# Reading mutations in a nanobody against ribosomal protein eS6

The target is small ribosomal subunit protein eS6 from Methanocaldococcus jannaschii.

Target sequence: MPTAKFVVADPKTGRCYQIEADNTPLVGKKIGEVFDGKIIGLEGYKLQIRGGTDSSGFPMRPDIHGSRKVRVLLSAPPGFKPKRKGERRRKTVRGNTIAPDIVQINVKVVEYGEKSIPELLGLEGGENQEQ

Starting nanobody, numbered sequentially along the chain: EVQLVESGGGVVQPGGSLRLSCAASGFRISKYVMYWYRQAAGIERELIASILRTGSIYYVDSVKGRFTISRDNSENTMYLQMNSLRAEDTGLYYCAKFSFAGVQPRTGIITLKKVWGQGTLVTVSS

In silico complex, binder last:
């Protein structure tokens, strides 16, 4: 089963969590779409797709339709961080649609469930010790 | 070493019952959220039930009222009692938990890894 690293941002606490999970339920969904957090173990939560990175390291961009790689002239992230004002570079990026080779998926909590994320992930009381 | 071993699967007729066990070693199940997942042929694994450290329980709608999750902390074992089984319940059943895998130094991202057992096969056939 192909897995992806889901990087979950919690705006209320400012914390981020990386969770490995099957990316298959999200294939075909786009940046900006909301999905049920139960697929990654966050029952009761709604999560919004913010971006992702493919197996070759190329980032997704919201302004490019589809799931293919393209070379584009960039002036800003994702894909290029200019070092001088006005600097632009051609960089390879991905479209806005999740594909099976997207190995990192960045998501943001947009609706909270009853239980906290540390509680649902089993981090409370056990995160530093196995046994 | 953290390990999960499922057992109790088998062949049963529709309307029958099975009791699955998830024996844990290397950690105390009372300290973690424990999950049951199932996987039918050609379908991704789906969450079906979870039990929190506090004892709070979640079920997906398709199993609610028919399946019961429980645990015995003294035996370090979680159970899934499955009643009124249907053909669509056929699949490989897994227990799971999240394990802390670290904090990324530059970003502070808390990294977790899901630990699975090998699964136990449940077949509901007429």
């Amino acid at each position: 089963m192909p897995t992806a690293k889901f990087v979950v941002a919690d705006p209320k606490t400012g914390r981020c969590y990386q969770i490995e999970a099957d990316n298959t339920p999200l294939v075909g969904k786009k940046i900006g779409e909301v999905f049920d957090g139960k697929i990654i173990g966050l029952e009761g939560y709604k999560l919004q797709i913010r971006g992702g990175t493919d197996s070759s390291g190329f980032p997704m961009r919201p302004d490019i339709h589809g799931s293919r790689k393209v070379r584009v002239l960039l002036s800003a992230p994702p894909g290029f961080k200019p070092k001088r004002k006005g600097e632009r570079r051609r960089k390879t990026v991905r479209g806005n649609t999740i594909a099976p080779d997207i190995v990192q998926i960045n998501v943001k909590v947009v609706e909270y469930g009853e239980k906290s994320i540390p509680e649902l992930l089993g981090l409370e009381g056990g995160e530093n010790q196995e046994q | 070493e953290v390990q999960l071993v499922e057992s109790g699967g088998g062949v049963v007729q529709p309307g029958g019952s099975l009791r699955l066990s998830c024996a844990a070693s290397g950690f105390r199940i009372s300290k973690y959220v424990m999950y049951w997942y199932r996987q039918a042929a050609g379908i991704e694994r789906e969450l079906i039930a979870s039990i929190l450290r506090t004892g709070s329980i979640y079920y997906v709608d398709s199993v609610k009222g028919r399946f019961t999750i429980s645990r015995d902390n003294s035996e370090n074992t979680m159970y899934l009692q499955m009643n009124s089984l249907r053909a669509e319940d056929t699949g490989l059943y897994y227990c799971a938990k999240f394990s802390f895998a670290g904090v990324q130094p530059r970003t502070g991202i808390i990294t977790l890894k899901k630990v699975w057992g090998q699964g136990t096969l449940v077949t509901v056939s007429s």

All structures and binding effects described here are computed predictions, not measurements.

## 1. F98I

Would the F98I variant be a stronger or a weaker candidate for binding the target? Probably weaker, the prediction suggests. With either phenylalanine or isoleucine at this CDR3 position, the nanobody cannot be placed reliably on the target, so contacts offer no explanation. The starting sequence remains the working design.

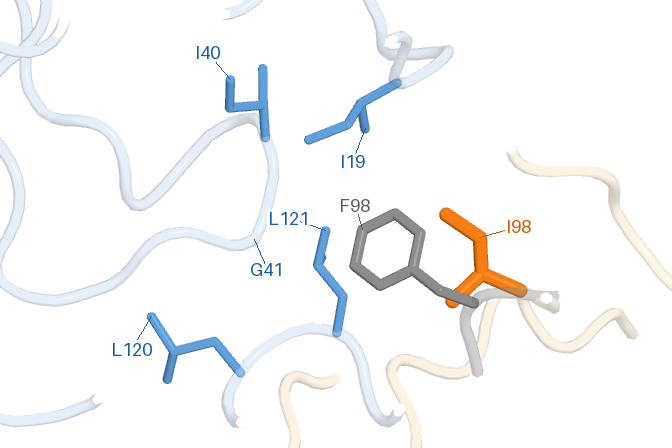
F98I, with the old side chain in gray, the new one in orange, and target residues I19, I40, G41, L120 and L121 in blue. Here and below, any dashes link polar atoms that lie close in one sampled model; the discussion ignores those that don't recur across predictions.

## 2. R53Y

Would R53Y be a gain or a loss for binding? Probably a loss, as modelled. The mutation trades a positive charge in CDR2 for an aromatic ring, but neither version has a trustworthy binding geometry to interpret. The binder keeps R53.

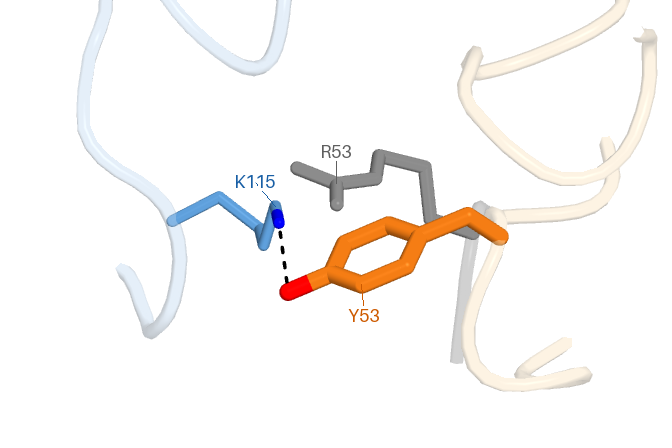
R53Y near target K115, with the old binder laid onto the new pose.

## 3. T54N+F100H

Should T54N+F100H be considered a gain-of-binding variant? No, it probably loses predicted binding. CDR2 receives an amide and CDR3 a more polar ring. The complex is uncertain before and after, and the two effects cannot be separated. Neither mutation is kept.

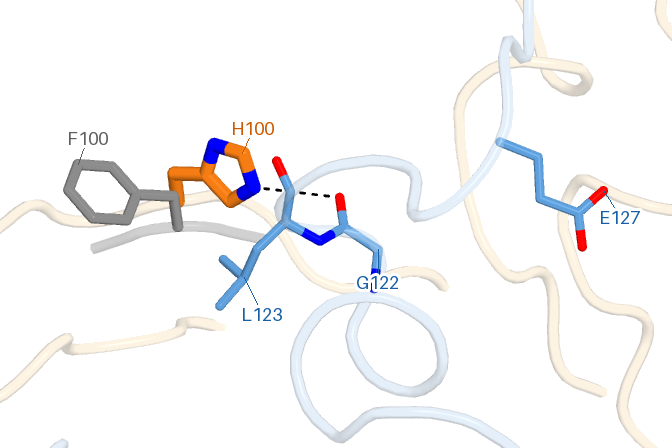
F100H with target residues G122, L123 and E127.

## 4. L112N

How does L112N compare with the working design in affinity for the target? It is predicted to fall short. Replacing a CDR3 leucine with polar asparagine may remove useful hydrophobic surface, though no dependable placement is available to confirm that. The leucine stays.

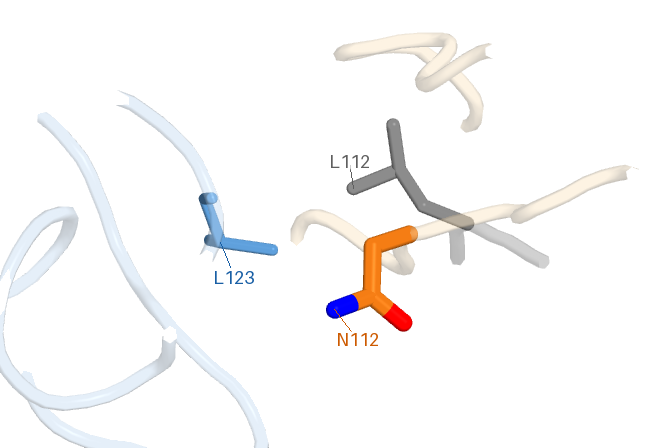
L112N near target L123, with the old binder superimposed on the new pose.

## 5. F98L

What's the binding verdict on F98L? Very favorable: far stronger predicted binding. The nanobody now takes a well-defined position, with its L98 resting against I19 on a target strand.

Phenylalanine and isoleucine are also hydrophobic, so shape is the likely difference. Leucine is smaller than the first and branches farther from the backbone than the second, which may let CDR3 settle against the strand. This becomes the working design.

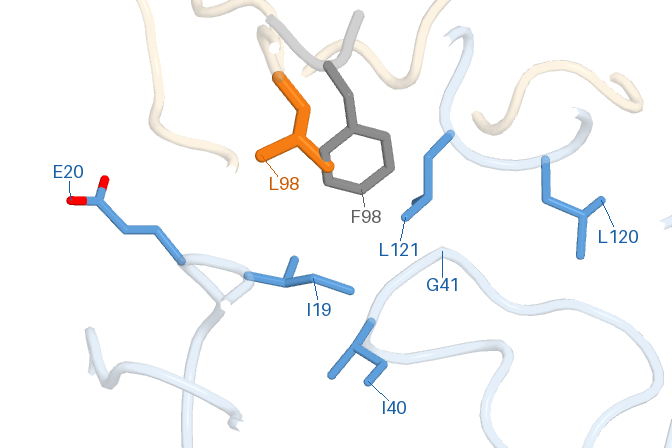
F98L among target residues I19, E20, I40, G41, L120 and L121.

## 6. I109M+I110P

Would I109M+I110P make a stronger or a weaker candidate? Weaker, by prediction. Binder M109 covers target C16, Y17 and Q18 as isoleucine does, and also reaches V7. Binder I110 forms backbone hydrogen bonds with target C16 and Q18, but proline retains only the link to Q18.

Proline has no backbone NH to donate, so it plausibly frays the pairing between CDR3 and the target strand, although methionine may share the blame. Both mutations are dropped.

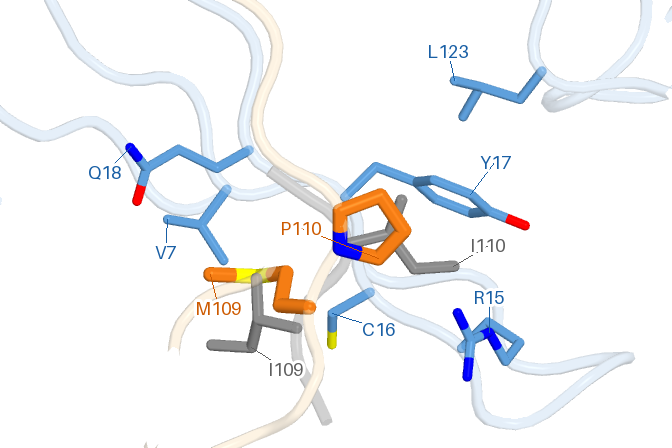
I109M+I110P with target V7, R15, C16, Y17, Q18 and L123.

## 7. V33I+Q104D

Would V33I+Q104D be a gain or a loss for binding? A predicted gain. In CDR1, V33 only grazes target G41 and L120, whereas the longer isoleucine sits against G41. In CDR3, Q104 hydrogen-bonds to target Q18, while aspartate finds no lasting partner. Binder L52 also gains contact with target E43.

Closer packing may outweigh the lost hydrogen bond, but neither mutation is tested alone. Both enter the working design.

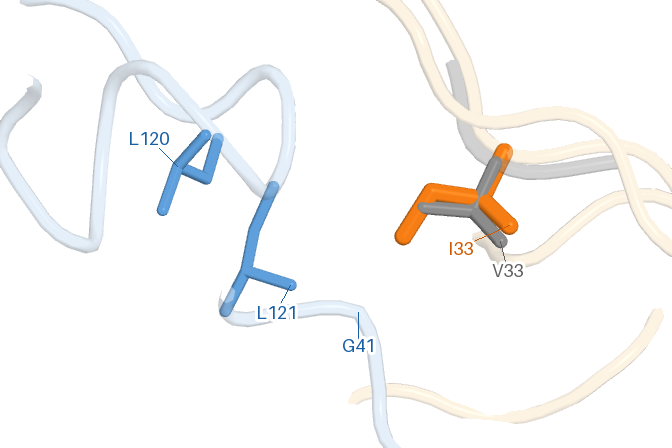
V33I beside target G41, L120 and L121.

## 8. R53W

Should R53W count as a gain-of-binding variant? No, it loses a great deal of predicted binding. Binder R53 hydrogen-bonds to the backbone of target E119, lies against G122 and forms a salt bridge with E124. Tryptophan preserves the hydrogen bond and leans on target K115, E119 and L120, but the salt bridge disappears, as does binder T54's contact with K115.

This acidic stretch seems to suit a flexible, positive side chain better than a bulky ring. Arginine stays.

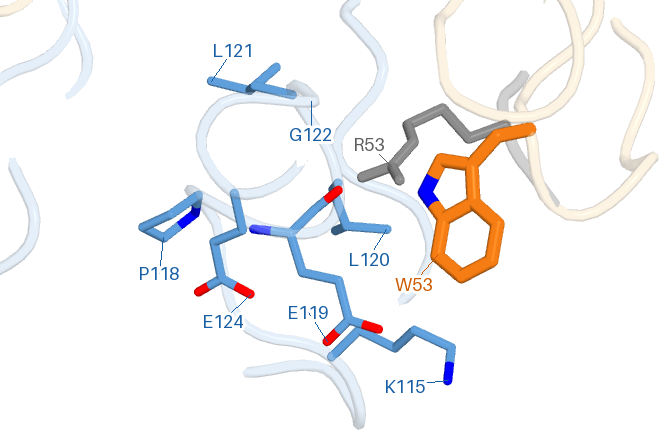
R53W with target K115, P118 through G122, and E124.

## 9. S56E+K114S

How does S56E+K114S compare with the working design in affinity? It falls far short in the prediction, and its placement becomes uncertain. In the working design, binder S56 hydrogen-bonds to target E43, while binder K114 makes a backbone hydrogen bond to target E20 and a salt bridge with D22.

Glutamate at 56 may repel target E43, and serine at 114 cannot form the salt bridge. Either could contribute, and neither is kept.

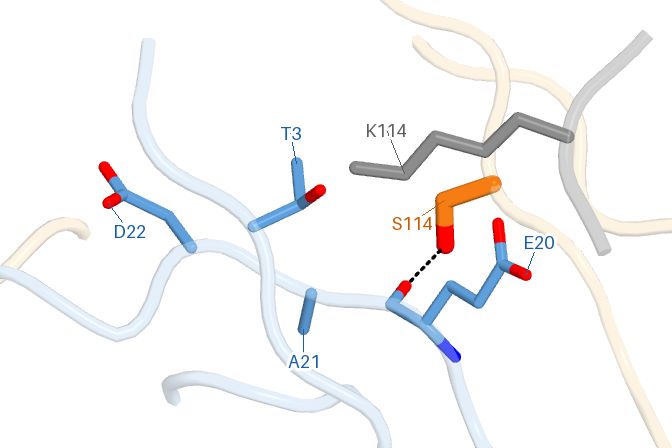
K114S with target T3, E20, A21 and D22.

## 10. I33L+L98M

What's the verdict on I33L+L98M? Unfavorable: much weaker computed binding. Binder L33 still meets target G41 and adds L121, but binder M98 only brushes target I19 and E20. The backbone hydrogen bonds from binder L112 and L114's predecessor, K114, to target E20 are also lost.

Losing leucine's fit at 98 may loosen CDR3 from the strand, though the mutation at 33 cannot be cleared. The working design is unchanged.

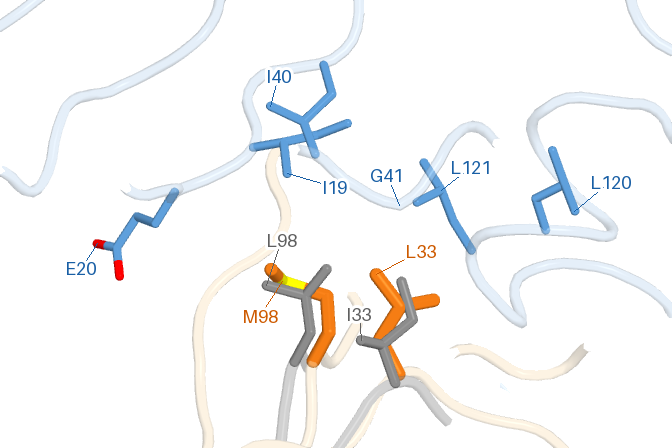
I33L+L98M among target I19, E20, I40, G41, L120 and L121.

## 11. I110V

Would I110V be a stronger or a weaker candidate? Neither; it is modelled as about equivalent. Valine preserves the backbone hydrogen bonds with target C16 and Q18 and the contact with Y17. With that pairing intact, isoleucine's extra carbon appears to matter little. The working design retains I110.

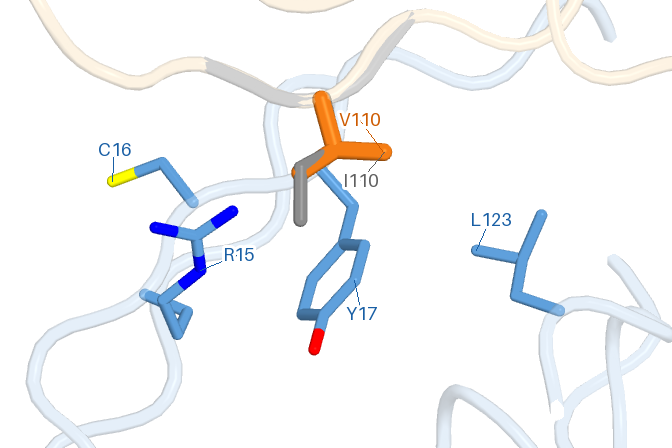
I110V beside target R15, C16, Y17 and L123.

## 12. S56D+F100S

Would S56D+F100S be a gain or a loss? A large predicted loss, leaving no reliable arrangement of the complex. Binder S56, the hydrogen-bond partner of target E43, again becomes acidic, and binder F100 gives up the ring that rests on target L123.

Charge repulsion and lost hydrophobic contact are both reasonable explanations, and this design cannot distinguish them. It is set aside.

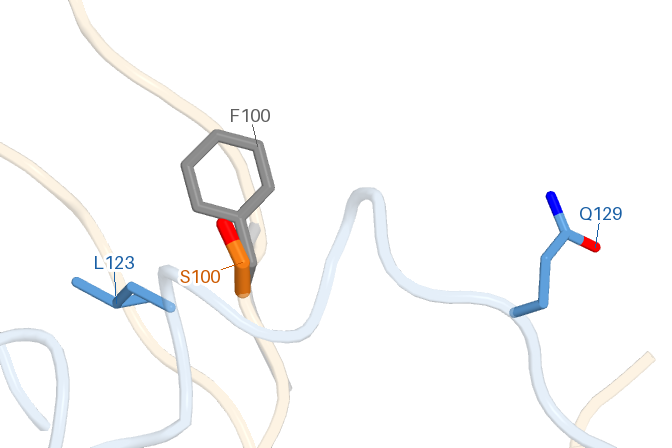
F100S with target L123 and Q129.

## 13. K31R+I57T+K114L

Should K31R+I57T+K114L be considered a gain-of-binding variant? Yes, it is expected to gain binding. Binder residue 31 still only skims target G122, and residue 57 keeps its backbone hydrogen bond to target K38. Leucine at 114 gives up the salt bridge with target D22, but holds the backbone bond to E20 and now lies against that residue.

Binder Y37 also gains contact with target T3 and a hydrogen bond to the D22 backbone, while binder Y58 meets target I39. Better overall seating may compensate for the missing charge. All three mutations join the working design.

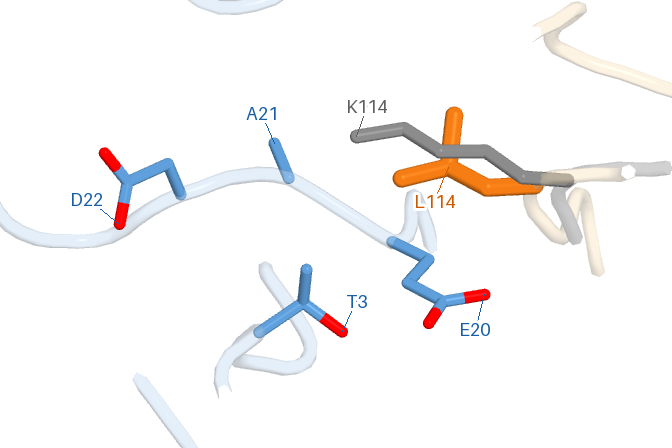
K114L with target T3, E20, A21 and D22.

## 14. L98F

How does L98F compare with the working design in affinity? It is predicted to fall far short. Restoring phenylalanine removes the leucine that fits against target I19, and the nanobody's position is once more in doubt. The other accumulated mutations apparently cannot make up for a ring here, so leucine stays.

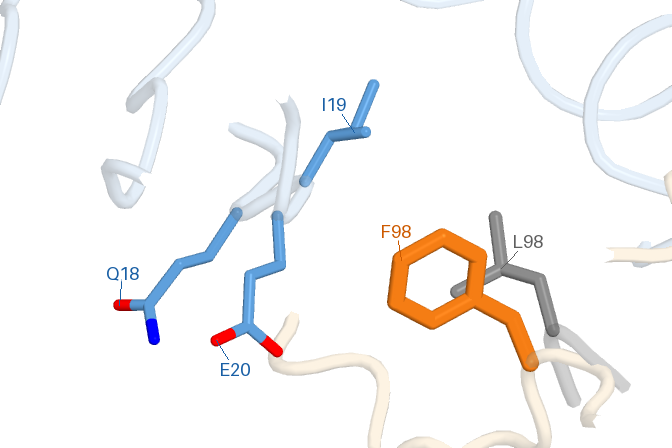
L98F near target Q18, I19 and E20, with the old binder overlaid on the new pose.

## 15. R53L+I110L+K113R

What's the binding verdict on R53L+I110L+K113R? Unfavorable: weaker predicted binding. Binder L110 maintains the strand pairing, and binder R113, like lysine, hardly reaches target E20. Leucine at 53 loses the hydrogen bond to the target E119 backbone, and binder T54 loses its bond to target E43.

These changes point toward position 53, though it is not isolated here. None of the three mutations is carried forward.

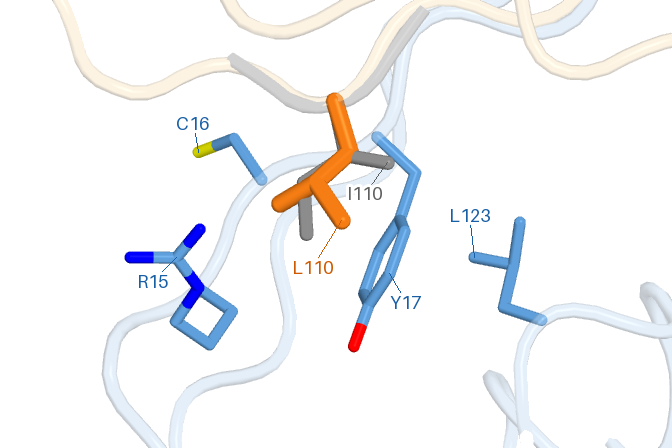
I110L beside target R15, C16, Y17 and L123.

## 16. F27H+I33N

Would F27H+I33N be a stronger or a weaker candidate? Neither; the predictions are about level. Binder residue 27 has no persistent target contact in either form. Asparagine at 33 loosens the contact with target G41 and L121, while binder R31 picks up hydrogen bonds to target E127 and N128.

These changes may offset each other, so a hydrophobic residue at 33 does not look essential. The working design stays as it is.

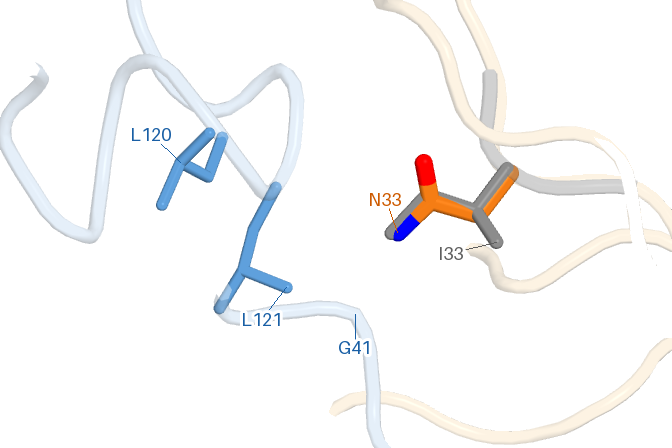
I33N with target G41, L120 and L121.

## 17. S56G+S99A+T111I

Would S56G+S99A+T111I be a gain or a loss? Neither one, as computed. Binder G56 loses the hydrogen bond to target E43, residue 99 stays at the fringe of the interface, and binder I111 makes less contact with target Q18 than threonine does. Binder R31 gains a salt bridge with target E130, which may compensate.

Since glycine is tolerated here, any harm from glutamate or aspartate at 56 more likely reflects charge or bulk than the missing hydroxyl. These mutations are not adopted.

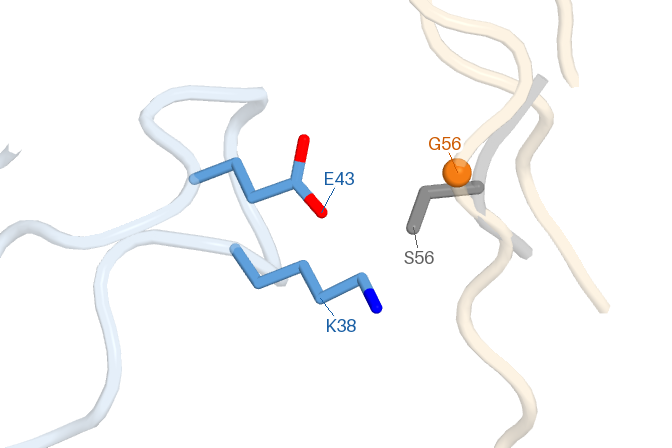
S56G near target K38 and E43.

## The final design

Design 13 is the best overall, with far stronger predicted binding than the start. It carries K31R+V33I+I57T+F98L+Q104D+K114L.

Final sequence: EVQLVESGGGVVQPGGSLRLSCAASGFRISRYIMYWYRQAAGIERELIASILRTGSTYYVDSVKGRFTISRDNSENTMYLQMNSLRAEDTGLYYCAKLSFAGVDPRTGIITLKLVWGQGTLVTVSS

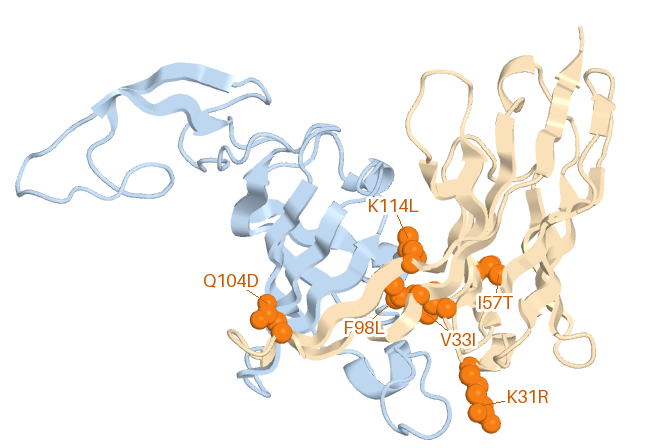
The whole final complex, with the target in pale blue, the binder in pale orange and side chains that differ from the start as orange spheres.

## What this target wants from a binder

The predictions favor a CDR3 that runs along the target strand from C16 to E20, held by backbone hydrogen bonds from binder positions 110, 112 and 114. Hydrophobic side chains accompany this pairing: isoleucine or valine at 110 against target Y17, leucine at 112 against target L121 and L123, and phenylalanine at 100 against L123. The clearest preference is leucine at 98, facing target I19.

In CDR2, they favor arginine at 53 near the target E119 backbone, and small, uncharged residues at 54 and 56 beside target E43. Binder I33 meets target G41, though that position appears more forgiving, and framework Y37 and L47 extend the interface to target D22.

The predictions argue against phenylalanine or isoleucine at 98, aromatic rings at 53 and asparagine at 112. Less certainly, because the evidence comes from combined mutations, they also disfavor methionine at 98, proline at 110, leucine at 53, acidic residues at 56 and polar replacements at 100.